Client: My target is a PTS EIIA type-2 domain-containing protein from Bacillota. The site mixes exposed hydrophobic side chains with charged ones, so how does a binder cover the greasy parts without leaving a buried charge unpaired?

Target: MSCIMNEELVNLHMKAKTKEEAIKELARNVESAKRIENYEEYVVSVFERENMTSTGIGFKIAIPHGKSSTVKSSTVAFGRLEEDIAWESLDGDDVRFVFLLAIPESCQGDEHLRIIAQLSRKLIHEEFRQKLATAKDPKDVVTLLEDQI

Starting minibinder, 66 residues: MNEEKEKGFFSEEEIEELLEELGAYFREYLRKRREEGKTSFSEEEIEKRVKSFERQMLLIFEDFLQ

Consultant: This one relies mainly on its second and third helices, and we can judge each trial against the parent sequence, the best design up to that point. All structures and outcomes here are computed predictions, untested by experiment.

Client: Choose one label for F26D with L59K: beneficial, detrimental, or neutral.

Consultant: Strongly detrimental, as predicted. Binder F26 rests against target F59, L90 and D91, while aspartate keeps only F59, and binder Y29 and L30 also lose target D91. Position 59 of the binder stays peripheral, so I suspect the cost lies in trading a ring for an acid near another acid.

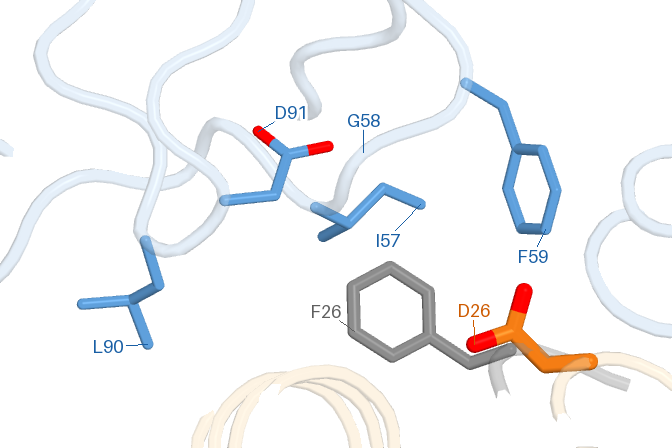
F26D near target F59, L90 and D91, with the old side chain gray, the new one orange and target residues blue. Dashes in these pictures mark polar contacts in a single prediction; the description keeps to bonds found in a majority of the models.

Client: Quick sanity check on Y29K with Q56L: gain, loss, or wash?

Consultant: A predicted wash, so the parent sequence stays. Lysine exchanges a hydrogen bond to target D91 for a salt bridge to D93. Leucine gives up a hydrogen bond to the target's S54 backbone but meets T55 and I57. These trades may cancel.

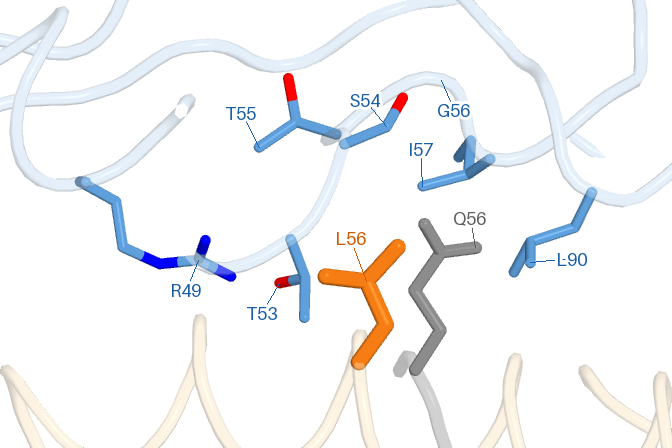
Q56L beside target S54, T55 and I57.

Client: Is the F9K, L22W variant predicted to be the better binder?

Consultant: No, predicted worse. Tryptophan reaches further than leucine, adding target I57, F59 and L123, but lysine loses contact with target R114 and a backbone hydrogen bond to D110. Contacts with target L90 and D91 also thin out. Either mutation could be responsible.

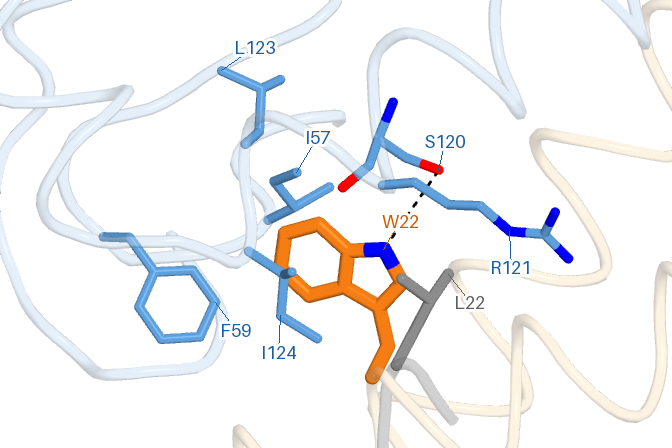
L22W among target I57, F59, S120, L123 and I124.

Client: With F9Y and L65Y, is binding tightened or loosened?

Consultant: Seemingly neither, in the prediction. Binder Y9 retains the backbone hydrogen bond to target D110, though it loses R114, and binder Y65 lies against target L113 as leucine does. The added hydroxyls find no evident partner.

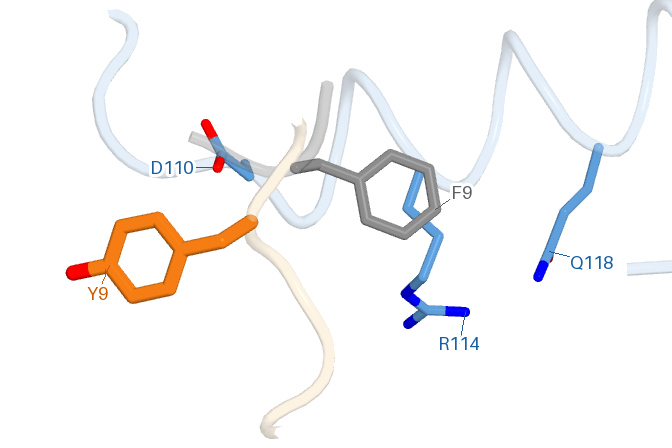
F9Y near target D110, R114 and Q118.

Client: Any binding penalty from F26I with I60M?

Consultant: Yes, a large predicted penalty. Methionine adds target I116, but isoleucine at 26 loses target L90 and D91, and binder S52 and M57 lose contacts too. Being hydrophobic may not be enough at 26, although I60M could share the blame.

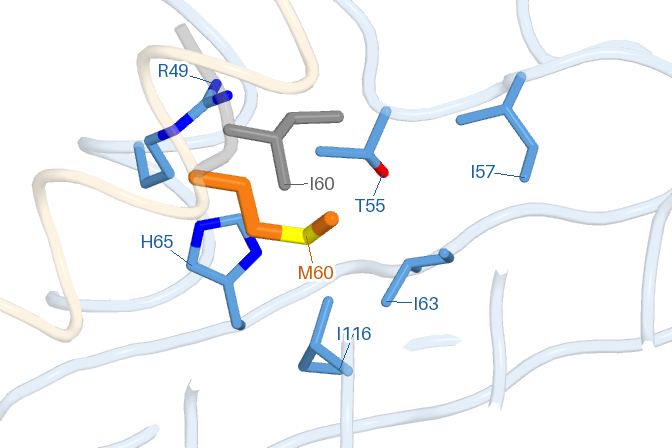
I60M beside target I63, H65 and I116.

Client: How would you label M1N with F41R: beneficial, detrimental, or neutral?

Consultant: Beneficial in the prediction, and both enter the parent sequence. Binder F41 only grazes target D91, whereas arginine hydrogen-bonds to its backbone, plausibly suiting that acidic loop. Elsewhere, binder K32 gains a salt bridge to target E126, while binder Y29 loses its hydrogen bond. Position 1 makes no lasting contact, so F41R is the likelier contributor.

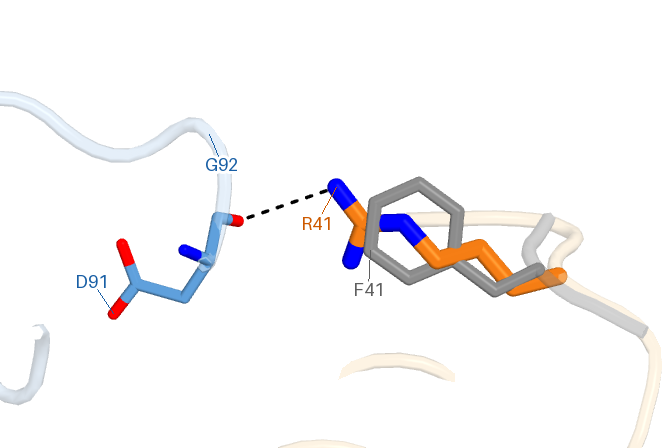
F41R next to target D91 and G92.

Client: Gain, loss, or wash for L59E with D63L?

Consultant: A predicted gain, and both are carried forward. Binder E59, at a previously marginal position, takes over from D63 the salt bridge to target R49 and the hydrogen bond to target H65. The new leucine lies against target H65 and I103. Moving the acid one helical turn seems to preserve the polar pairing while adding hydrophobic cover.

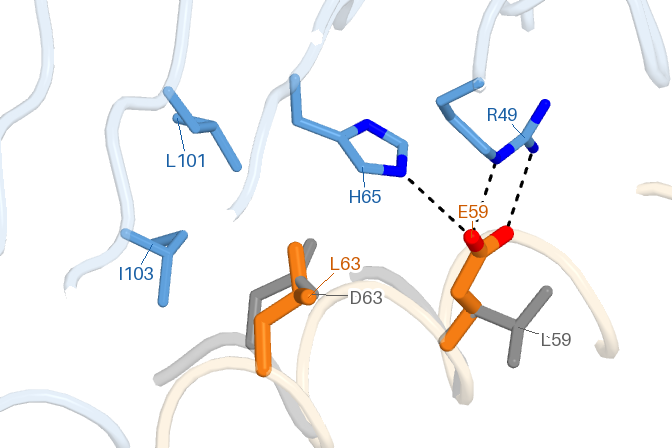
D63L and L59E near target R49, H65 and I103, with the old binder laid onto the new pose.

Client: Is the K7P, Q56I variant expected to bind better?

Consultant: No, predicted comparable, so neither is kept. Binder position 7 has no stable contact either way. Isoleucine replaces the hydrogen bond to the target's S54 backbone with nonpolar contact to I57, apparently an even exchange.

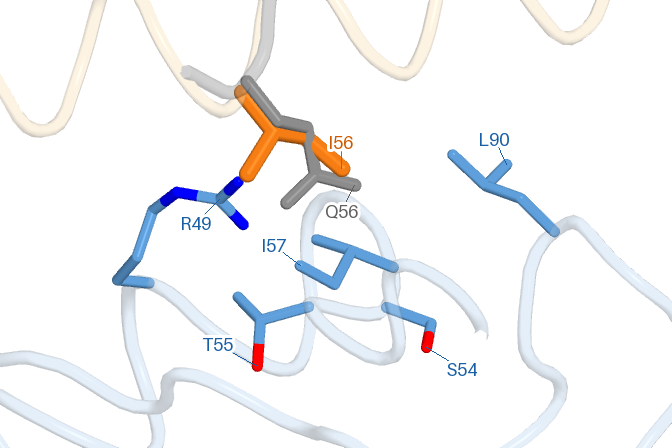
Q56I beside target S54, T55 and I57.

Client: Do I15F, R33E and R41V together tighten or loosen binding?

Consultant: Loosen it, by the look of the prediction. Phenylalanine gains a firmer contact with target L113, but valine has no steady partner. Glutamate forfeits binder R33's hydrogen bond to the target's D91 backbone and its salt bridge to D93. Reversing the charge beside those aspartates is a likely cause.

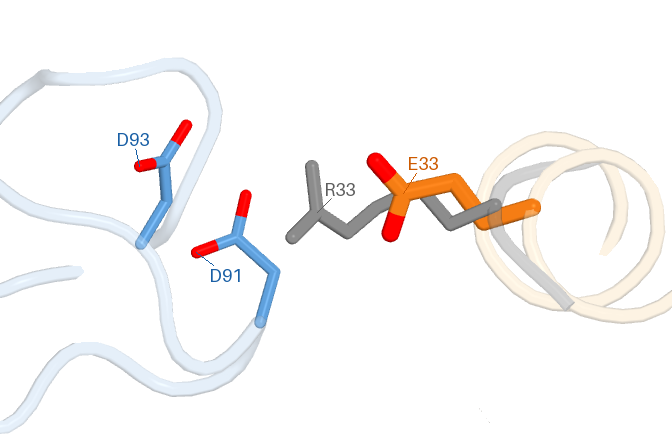
R33E near target D91 and D93.

Client: Any penalty from Y29A, R41F and Q56I?

Consultant: None; it's a predicted bonus, and all three join the parent sequence. Alanine keeps target F59 but releases D91, against which the restored binder F41 and R33 now settle. Binder I56 and M57 both meet target I57. Since Q56I with K7P is neutral, the benefit may depend on the combination, perhaps with alanine making room around the target loop.

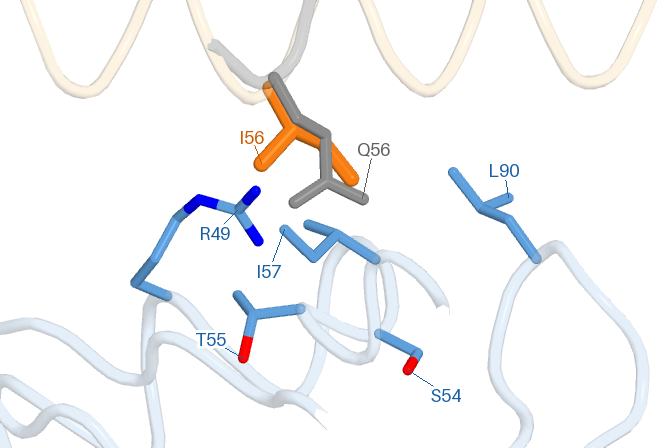
Q56I with target S54, I57 and L90.

Client: Beneficial, detrimental, or neutral: T39K with F61K?

Consultant: Predicted to be severely detrimental. Binder K39 gains a hydrogen bond to the target's G92 backbone. However, binder F61 spans target L113, I116, A117 and S120, and lysine retains only L113 and A117. Placing a charge on this largely nonpolar helix face probably costs hydration with little in return.

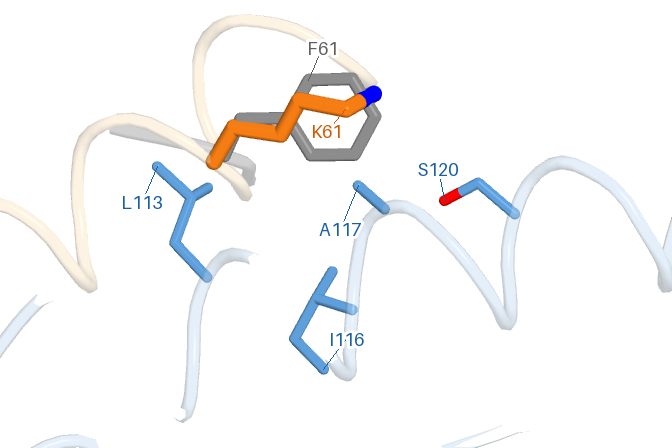
F61K against target L113, I116, A117 and S120.

Client: A quick check on Y25H, R33L and S52I: gain, loss, or wash?

Consultant: A predicted loss. Histidine keeps target I124 but drops H125, and isoleucine touches target L90 just as serine does. Leucine cannot reproduce arginine's polar bonds to target D91 and D93, which looks like the main damage.

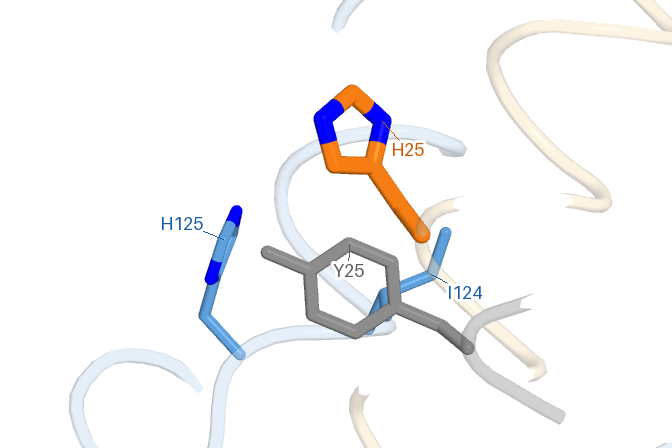
Y25H beside target I124 and H125.

Client: Does combining E6F, F26W and Q66R give a better binder?

Consultant: No, predicted worse. Binder F6 picks up target R114 and A117, while R66 loses glutamine's hydrogen bond to target K67. Tryptophan bonds to the target's I57 backbone but leaves L90 and D91. The larger ring may fit poorly, though this trial doesn't isolate it.

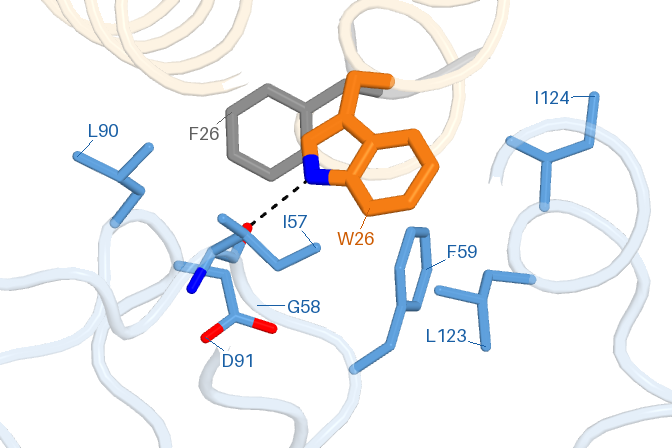
F26W among target I57, F59, L90, D91 and I124.

Client: With Y25W, F41Y and M57S, is binding tightened or loosened?

Consultant: Loosened, as modelled. Tryptophan trades target H125 for F59 and a hydrogen bond to the I124 backbone, and tyrosine stays on target D91. Serine loses methionine's contact with target I57, and binder F26 slips off target D91. Reduced hydrophobic cover is one possible explanation.

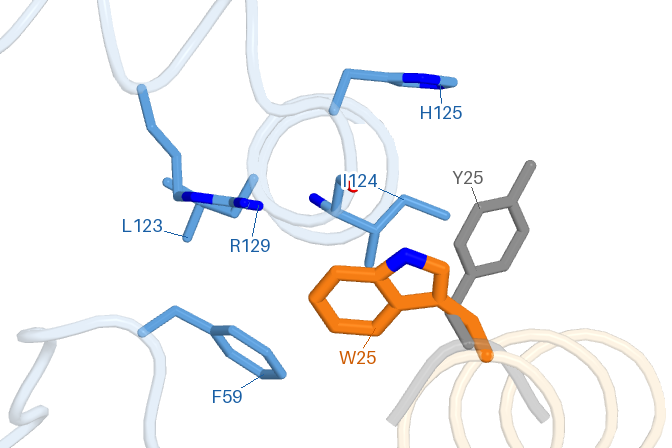
Y25W near target F59, I124 and H125.

Client: Is there a binding penalty from K7T, Y25W and F26Y?

Consultant: Yes, a predicted penalty. Threonine has no stable contact, and tryptophan behaves as in the previous trial. Binder Y26 hydrogen-bonds to the target's I57 backbone but loses D91, while binder R33 rearranges on the acidic loop and M57 leaves target I57. The new hydrogen bonds apparently fail to repay the disturbed fit.

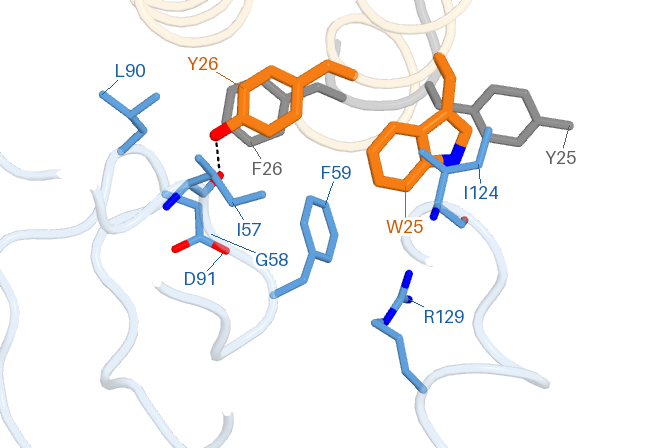
F26Y and Y25W with target I57, F59, L90, D91 and I124.

Client: Pick a label for R33A with R49G: beneficial, detrimental, or neutral.

Consultant: Detrimental, by prediction. Alanine loses the links to target D91 and D93, and glycine removes binder R49's hydrogen bond to the target's L90 backbone. Both mutations release the same loop, and glycine may also destabilize the binder's helix.

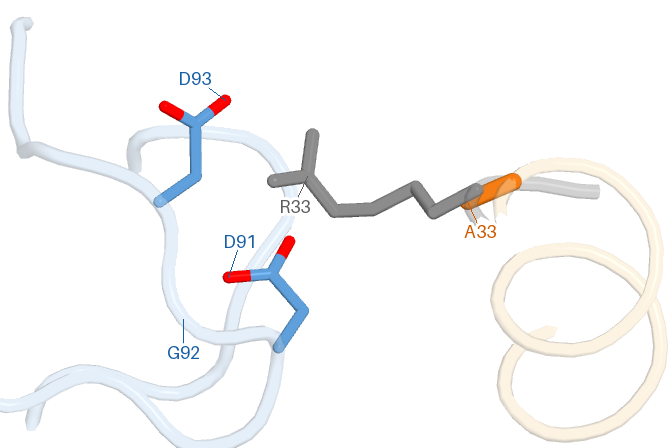
R33A near target D91, G92 and D93.

Client: Is Y25H with F61L a gain, a loss, or a wash?

Consultant: A computed wash, leaving the parent sequence unchanged. Histidine loses target H125, and leucine loses target S120 but still covers L113, I116 and A117. Set beside the lysine variant, this suggests binder position 61 needs hydrophobicity more than aromaticity.

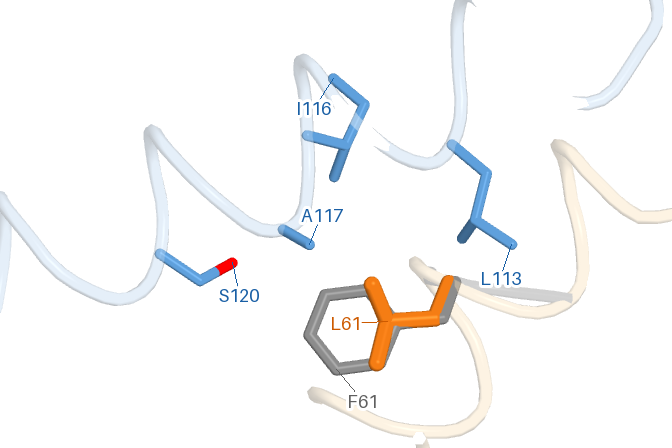
F61L against target L113, I116, A117 and S120.

Client: Is the Y25H, I60A variant predicted to be the better binder?

Consultant: No, predicted comparable, and it isn't adopted. Histidine again holds only target I124, and alanine scarcely reaches target I63 and L101, which isoleucine contacts. Binder I56 now touches target I63, perhaps compensating.

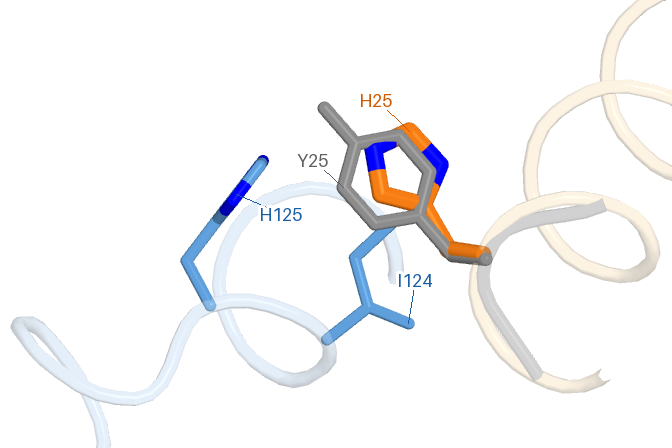
Y25H next to target I124 and H125.

Client: Which design comes out best overall?

Consultant: The one carrying M1N, Y29A, Q56I, L59E and D63L, with position 41 back at phenylalanine. It is predicted to bind far better than the start, with a confidently modelled interface.

Final sequence: NNEEKEKGFFSEEEIEELLEELGAYFREALRKRREEGKTSFSEEEIEKRVKSFERIMLEIFELFLQ

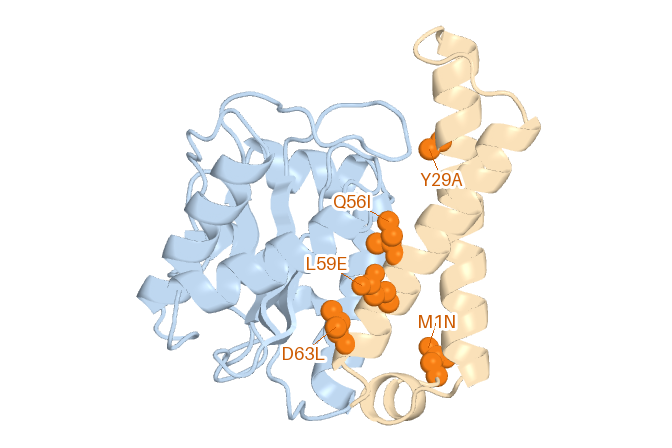
The final complex, with the target pale blue, the binder pale orange and side chains that differ from the start as orange spheres.

Client: So what does this target want from a binder?

Consultant: The predictions favor a hydrophobic center with matched charges around it. Binder position 61 suits phenylalanine or leucine against target L113, I116 and A117. Binder I56 and M57 cover target I57, and binder L63 and the unvaried F64 cover target I103. At binder position 26, they favor phenylalanine spanning target F59, L90 and D91, with room for a small residue at binder 29. For charges, they favor arginine at binder 33 facing target D91 and D93, and glutamate at binder 59 facing target R49 and H65. Histidine at binder 25 and alanine at 60 appear tolerated.

They disfavor lysine at binder 61, losing R33, and replacing F26 with an acid, a branched side chain or a larger ring, even one that adds a hydrogen bond. Because the mutations come in groups, each of these preferences is an inference.